User: What is the target, and where does the binder sit?

Target: MTIDEKALKTTYNLVNLSMVSSSTQISTRTSAVAKNLDASSSSSSGQETIVVLTAASKAASKLISIAEIAKRDFVAKGEEIFQYNALSSKMLEMPRKLGENDAEESDDAFEGMGAKEEDGMVKRKVPVLTIYLATTSVKELKAAYGEQT

Starting 68-residue minibinder: SEDEEVIKFANKVVKTLFKVFESGDPKKVDKLKKYVEEQLKKQKSLPKSFRKTLKSLVKLFIKLAKNN

Predicted structure:
């Protein structure tokens, strides 16, 4: 079951941060999470903020680290923070070189395959991790993904 | 540092999850939960919140792999 983010935006202030990549600095993202969730308390609309973090494939490990470190600050202050994890897949066009990293696992016998000189794009089904963070319990996300504190 | 150990452990587990996803092998998918539980037992110093996140991801990854 997939949450409709457009529907959530009618009730909540959804803040989508840029996708996490291997070059993303963890401290920059943990600061952005804190800044946006603190800004929720000053909103005159009464809408609570949900911070949305996304990462594809192997970058998901950095996303998990960002979420864990960001939550520590709230826990240290005695403030509640709620986390929701969603995993999906997307068809992405990737350079053939990036999409075929099993050359290391294909054995040295195929060492010459890298010399095919193909620069084409391939479509791959790539897992995408989404983590939602909020300082209030979000009923819709809890029902869809479960809730952790 | 403790942050470095969290990052290193997450990288190890995520790499394994990704390899299983690419293999499409249902027998390997069925073993993921036990694999992660065994890895978590070996590293009991990890924060509870982090352990919950990893267990949640394994369940989600198994569901995603079965819906492939």
């Amino acid at each position: 079951m997939t949450i409709d983010e457009k529907a959530l935006k009618t009730t909540y202030n959804l803040v989508n941060l840029s996708m996490v990549s291997s070059s993303t600095q963890i401290s920059t993202r943990t600061s952005a999470v804190a800044k946006n969730l603190d800004a929720s308390s000053s909103s005159s609309s009464g809408q609570e903020t949900i911070v949305v973090l996304t990462a594809a494939s192997k970058a998901a490990s950095k996303l998990i680290s960002i979420a864990e470190i960001a939550k520590r600050d709230f826990v240290a202050k005695g403030e509640e923070i709620f986390q929701y994890n969603a995993l999906s897949s997307k068809m992405l066009e990737m350079p053939r070189k990036l999409g075929e990293n099993d050359a290391e696992e294909s054995d040295d016998a195929f060492e010459g395959m890298g010399a095919k000189e193909e620069d084409g794009m391939v479509k791959r089904k790539v897992p995408v991790l989404t983590i939602y963070l909020a300082t209030t319990s979000v009923k819709e996300l809890k029902a869809a993904y479960g809730e952790q504190t | 540092s403790e942050d470095e150990e969290v990052i290193k452990f997450a990288n190890k587990v995520v790499k394994t999850l990704f390899k299983v996803f690419e293999s499409g092998d249902p027998k390997k998918v069925d073993k993921l939960k036990k694999y992660v539980e065994e890895q978590l037992k070996k590293q009991k110093s990890l924060p509870k919140s982090f352990r919950k996140t990893l267990k949640s991801l394994v369940k989600l990854f198994i569901k995603l792999a079965k819906n492939n």

Expert: It is a DNA/RNA-binding Alba-like domain-containing protein from Mycosphaerellaceae, possibly just one domain. Binder helices 1 and 3 cover the target's helical stretch from Lys58 to Arg72 and strands carrying Asn85, Leu87, Pro127 and Leu129. All structures and binding outcomes here are computer predictions, not measurements.

User: My budget only covers improvements. Does N11S+L60I qualify?

Expert: It doesn't; predicted binding falls. In binder helix 1, Ser11 loses asparagine's hydrogen bond to target Ser61, perhaps through shorter reach. In helix 3, Ile60 keeps leucine's packing against target Asn85 and Leu87. Neither change is tested alone.

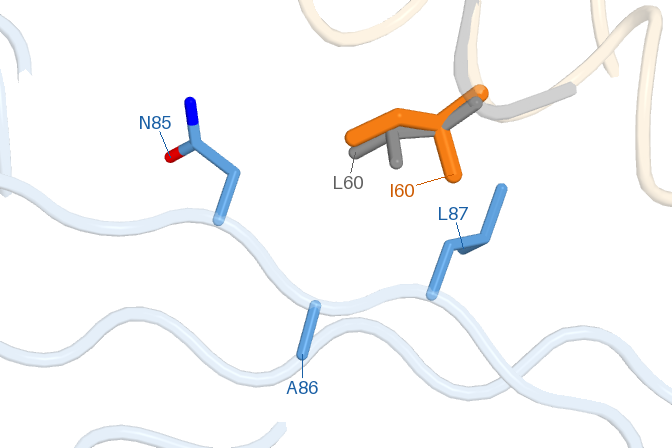
L60I near target Asn85 and Leu87, with the old side chain gray, the new orange and target residues blue. Throughout, dashed lines are the polar contacts of just the one model drawn; only those that persist from model to model count as bonds in the text.

User: Before I order F61H, does it hurt binding?

Expert: Yes, predicted binding suffers badly, and no reliable pose emerges. Binder Phe61, in helix 3, rests on target Leu87 and Pro127, a nonpolar patch that probably suits polar histidine poorly.

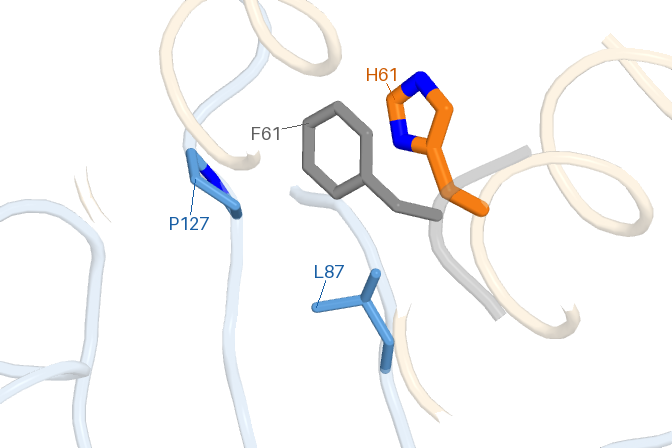
F61H beside target Leu87 and Pro127.

User: How does E22K+S49P affect the favourability of binding?

Expert: It drops sharply in the prediction, leaving the placement uncertain. Binder Glu22 only grazes target Arg124, but lysine would bring like charges together. Binder Ser49 hydrogen-bonds to target Glu68, Lys71 and Gln148, and proline lacks its hydroxyl and backbone NH. Either change could be responsible.

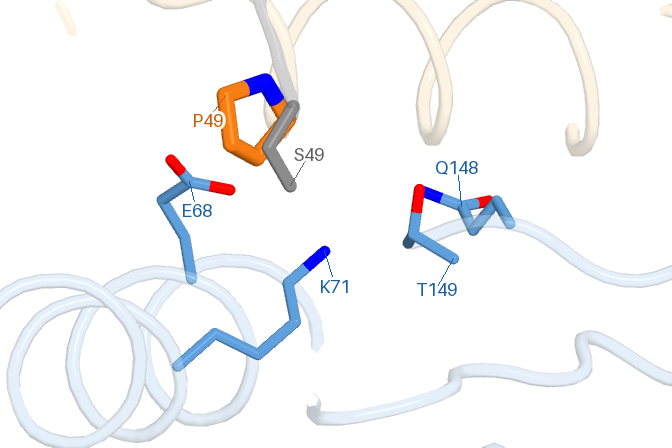
S49P, overlaid on the parent's pose, near target Glu68, Lys71 and Gln148.

User: What consequence does K19D+F61D have?

Expert: Predicted binding weakens. Binder position 19 has no lasting contact either way. Asp61 keeps target Leu87 but loses Pro127, and binder Ile7 leaves target Ile26. Charge on that nonpolar patch is the likelier cost.

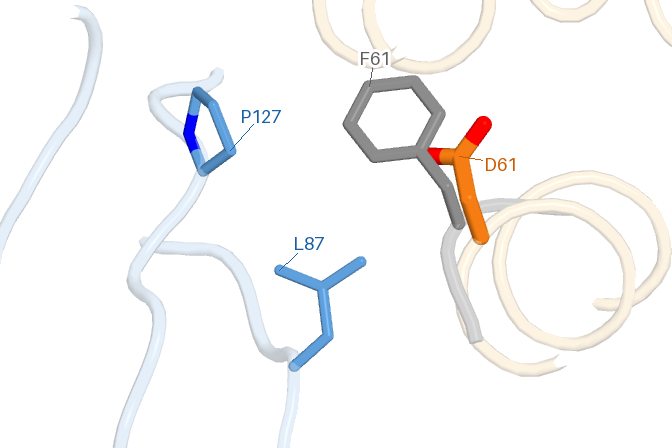
F61D beside target Leu87 and Pro127.

User: Good or bad for binding: F50L+F61V?

Expert: Good, by prediction, and this becomes the parent sequence. In binder helix 3, Leu50 only brushes target Ile64 and Glu68, where phenylalanine packed, and Val61 retains Leu87 without Pro127. Meanwhile, binder Val14 gains target Ile64 and binder Phe18 gains Leu87, though other contacts go. Smaller side chains may let the helices settle differently, but neither earns the credit alone.

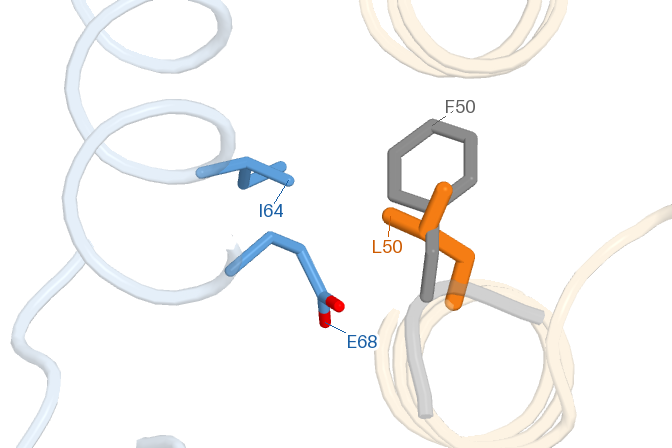
F50L beside target Ile64 and Glu68.

User: Does E22R+L57Q earn a place in my budget?

Expert: It doesn't; predicted binding plunges, with no dependable pose. In the parent, binder Glu22 hydrogen-bonds to target Ser57 and lies against Pro127, while binder Leu57 skims target Ile64 and Leu129. Reversing the charge or putting an amide by those hydrophobic residues could each be costly.

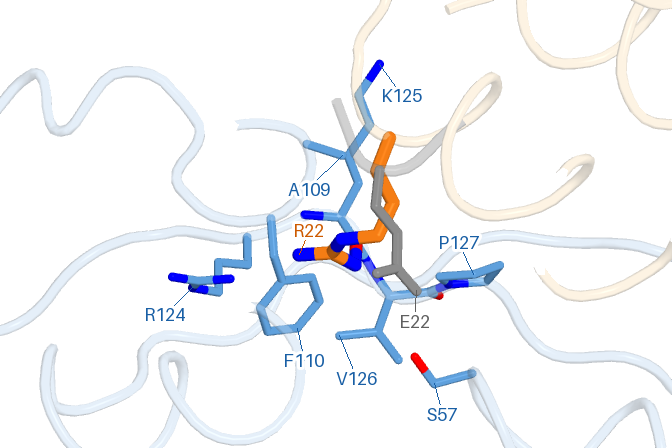
E22R near target Ser57, Arg124 and Pro127.

User: Would ordering L57F cost me binding?

Expert: Yes, the model expects a loss. Binder Phe57 turns leucine's light touch into packing against target Ile64, Asn85, Leu129 and Ile131. However, the pose moves and binder Val14 loses target Ile64, suggesting the ring is too bulky.

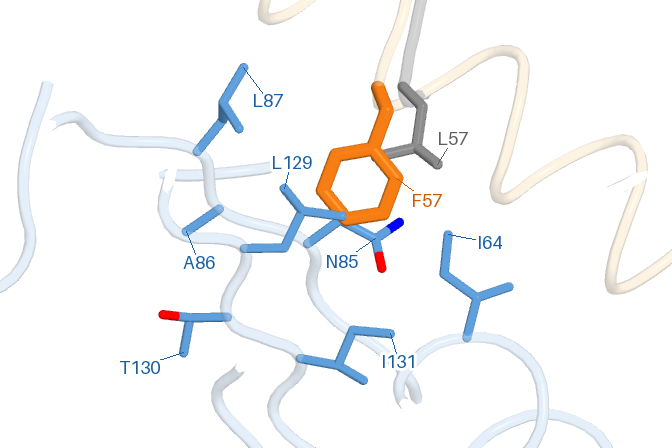
L57F among target Ile64, Asn85, Leu129 and Ile131.

User: How favourable is binding with L57Q+L60F?

Expert: Far less so, as modelled, and the pose is unresolved. Binder Leu60 lies along target Asn85, Ala86 and Leu87, where a ring might crowd. Both designs with binder Gln57 lack a reliable pose, which casts suspicion on it without isolating it.

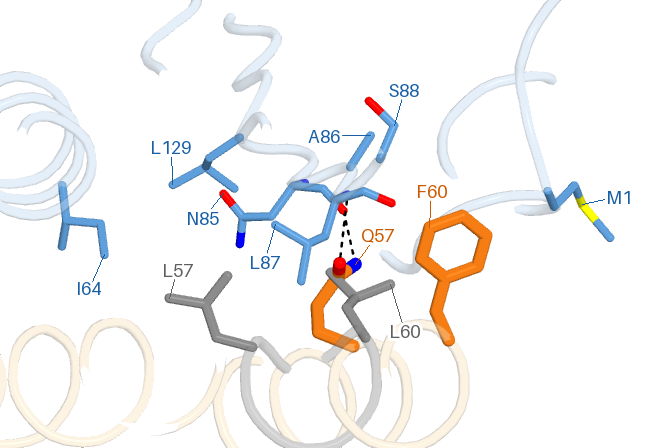
L57Q+L60F near target Ile64, Asn85, Leu87 and Leu129.

User: What does V14L do to binding?

Expert: It becomes weaker in the prediction. In binder helix 1, Leu14 adds target Ser61 to valine's contacts with Ala60 and Ile64. The binder shifts, and its Glu22 loses the hydrogen bond to target Ser57, so the extra length probably fits poorly.

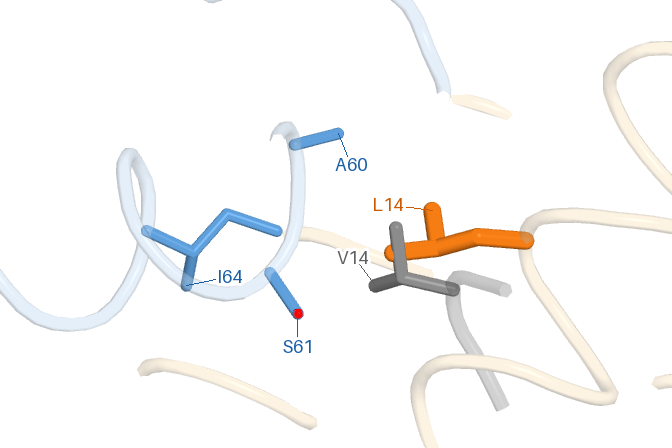
V14L against target Ala60, Ser61 and Ile64.

User: Is F18S+P47F good or bad?

Expert: Very bad, the model predicts. Binder Phe18 covers target Ser57, Ala60, Leu87 and Pro127, whereas serine hardly reaches Ser57 and Lys58. In the binder's loop, Phe47 loses proline's faint contact with target Arg72. Lost nonpolar packing at 18 is plausible, though the changes aren't separated.

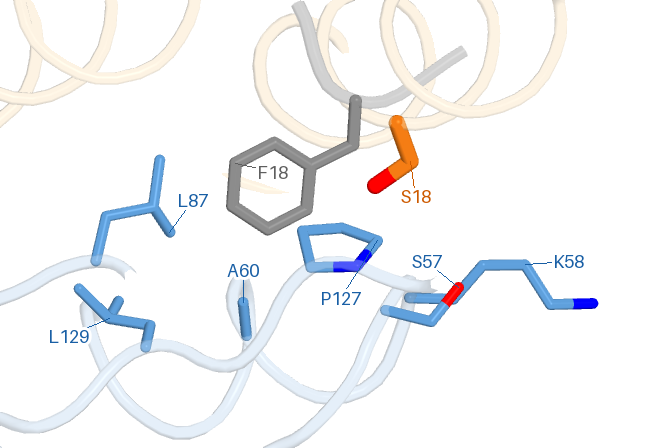
F18S near target Ser57, Lys58, Leu87 and Pro127.

User: Is D3E+F18Y worth paying for?

Expert: No; predicted binding falls steeply. Binder Glu3 preserves aspartate's salt bridge with target Arg72 and adds packing there. Binder Tyr18 keeps target Ser57, Ala60 and Pro127 but loses Leu87.

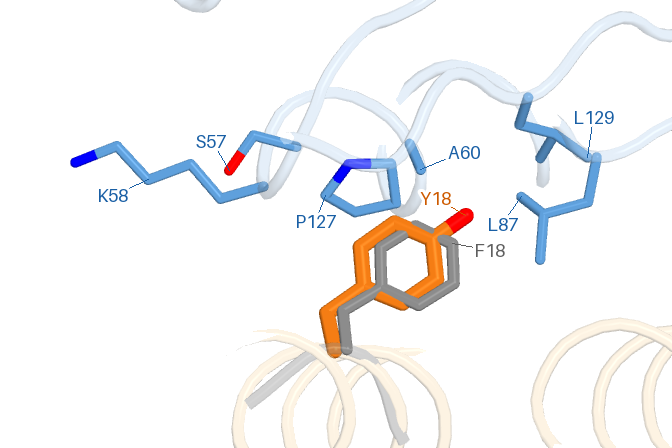
F18Y near target Ser57, Ala60, Leu87 and Pro127.

User: If I order F18Y alone, does it hurt?

Expert: Yes, predicted binding suffers severely, so tyrosine suffices for a large loss. Binder Tyr18 gives up target Ala60 and Leu87, and binder Glu22 leaves Pro127. The added hydroxyl probably sits badly in this largely nonpolar spot.

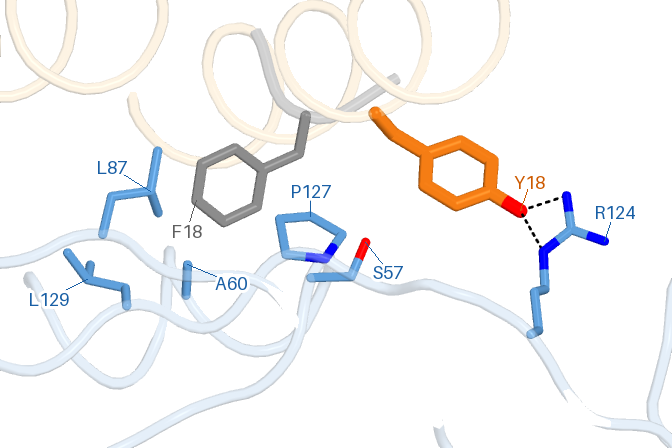
F18Y alone beside target Ser57, Ala60, Leu87 and Pro127.

User: How does L64N affect binding favourability?

Expert: The computed favourability goes down. Binder Leu64, in helix 3, lies across target Leu87, Ser88 and Ser89, while asparagine scarcely meets Leu87. The pose shifts and binder Val61 also loses Leu87, suggesting that leucine's hydrophobic packing steadies this end.

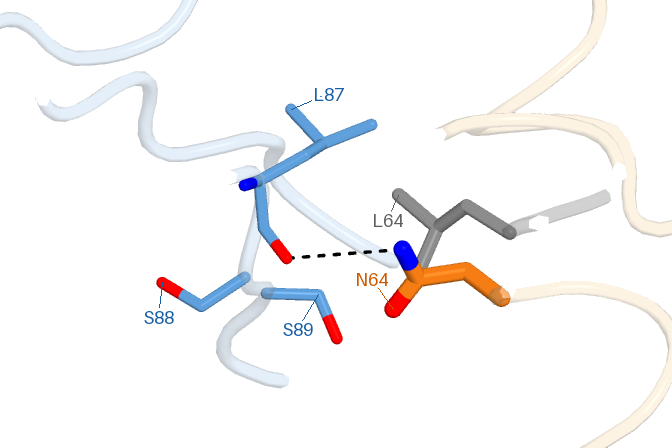
L64N by target Leu87, Ser88 and Ser89.

User: What follows from N11K?

Expert: Predicted binding strengthens, and this is the new parent sequence. Binder Lys11 still leans on target Ser61 but drops asparagine's hydrogen bond to Ser65. Binder Leu57 gains target Leu87, while binder Val14 loses Ile64. These trades don't clearly explain the gain.

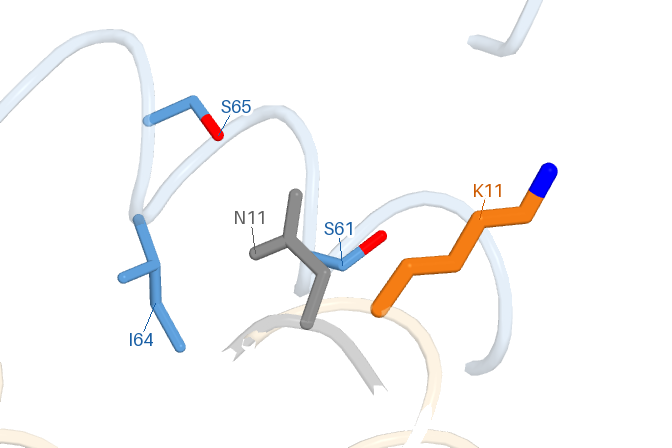
N11K near target Ser61, Ile64 and Ser65.

User: Good or bad: L64Y?

Expert: Bad, according to the prediction. Binder Tyr64 packs against and hydrogen-bonds to target Ser89, but abandons Leu87 and Ser88. As with asparagine, a polar group seems a poor substitute for leucine's fit.

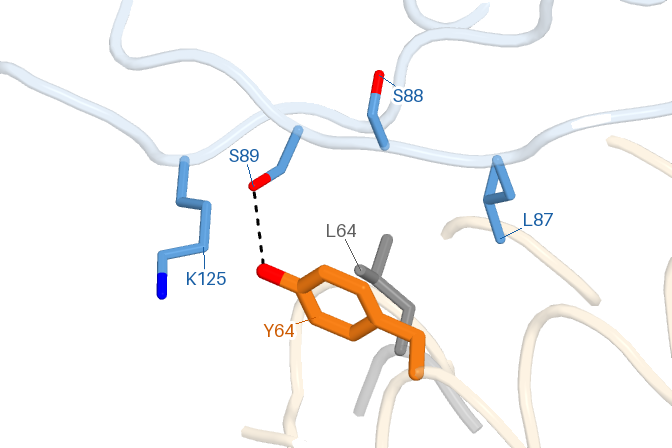
L64Y beside target Leu87, Ser88 and Ser89.

User: Does V6I qualify for my budget?

Expert: It qualifies; predicted binding rises, making this the parent sequence. Binder Val6, in helix 1, has no stable contact, but the longer isoleucine reaches target Ser65 and Glu68. Binder Glu2 gains a salt bridge with target Arg72, and binder Asp3 and Ile7 regain target Ile69 and Ile26. The helix's start may be better seated.

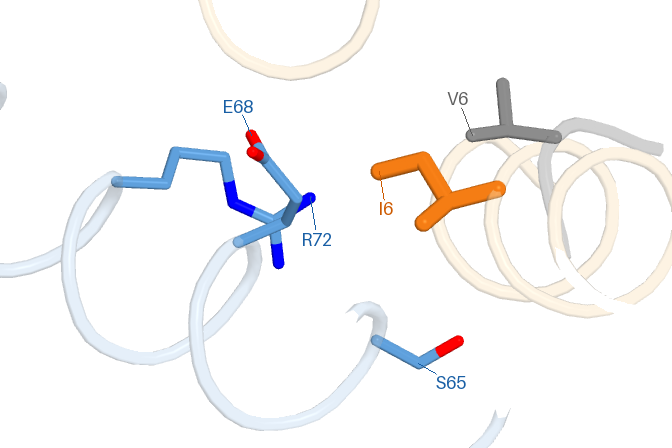
V6I near target Ser65, Glu68 and Arg72.

User: Before K11L goes on the order sheet, is it harmful?

Expert: Yes, predicted binding drops heavily. Binder Leu11 packs against target Ser61, which lysine now only grazes, but binder Glu2 loses its salt bridge and binder Ile6 leaves target Ser65. This serine-lined surface may prefer a long, polar partner.

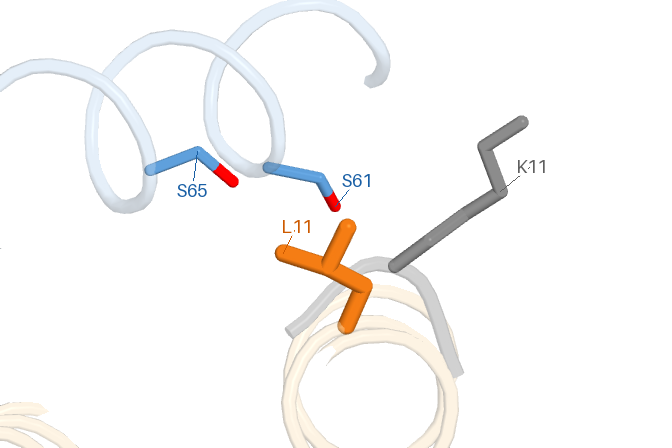
K11L beside target Ser61 and Ser65.

User: What happens to favourability with F18V+L50W?

Expert: It goes up in the model, and both changes enter the parent sequence. Binder Val18 keeps target Ser57 and Pro127, exchanging Ala60 and Leu87 for Lys58. Binder Trp50 spreads across target Ile64, Ser65 and Glu68, where leucine met only Glu68, though a backbone hydrogen bond goes. The broad ring may help while valine keeps 18 nonpolar, but their contributions aren't separated.

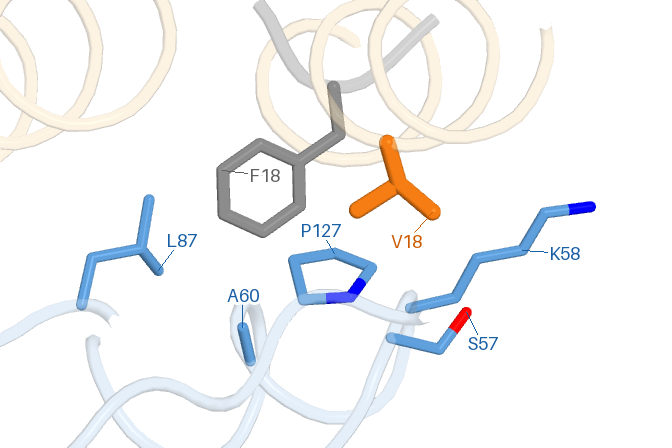
F18V near target Ser57, Lys58 and Pro127.

User: What consequence does E22W have?

Expert: Predicted binding becomes much weaker. Binder Trp22 keeps target Arg124 and Pro127 and hydrogen-bonds to the Lys125 backbone, but loses Val126 and the hydrogen bond to Ser57. Glutamate probably suits this basic neighbourhood, consistent with the lysine and arginine designs.

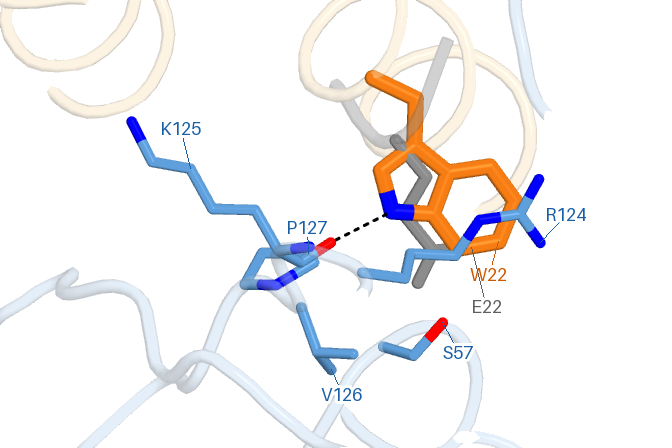
E22W among target Ser57, Arg124, Lys125 and Pro127.

User: Which design is best overall?

Expert: The one carrying V6I+N11K+F18V+F50W+F61V relative to the start. It is predicted to bind far better, with a confidently modelled interface.

Its sequence: SEDEEIIKFAKKVVKTLVKVFESGDPKKVDKLKKYVEEQLKKQKSLPKSWRKTLKSLVKLVIKLAKNN

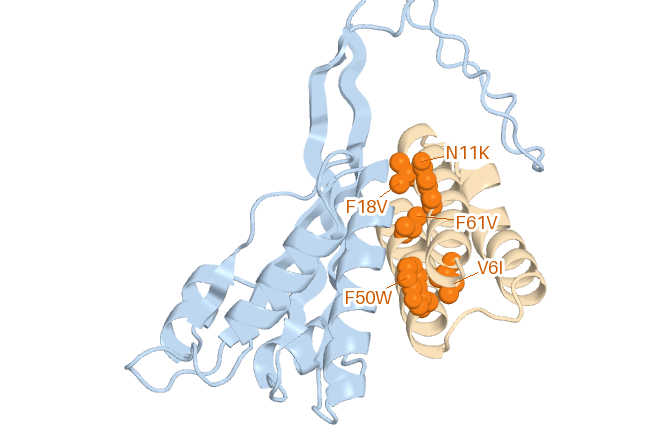
The final complex, target pale blue and binder pale orange, with side chains differing from the start as orange spheres.

User: So what does this target want from a binder?

Expert: The predictions favor well-sized nonpolar side chains at the centre: binder Val14 against target Ala60 and Ser61, Val18 and Phe21 against Pro127, Trp50 over Ile64, Leu57 against Leu129, and Leu60, Val61 and Leu64 around Leu87. Val18, Trp50 and Val61 are supported only by paired changes. Binder Ile6 helps on introduction, though its contacts don't persist.

Around that centre, they favor polar partners: binder Lys11 by target Ser61, and Glu22 by target Ser57 and Arg124. Binder Asp3 pairs with target Arg72, while binder Ser49, Thr53 and Ser56 supply hydrogen bonds to the target's Glu68, Lys71, Gln83 and Asn85.

They argue against polar side chains at binder positions 18, 61, 64 and probably 57, extra bulk at 14 and 57, leucine at 11, and replacing Glu22 with tryptophan or, less certainly, a positive charge.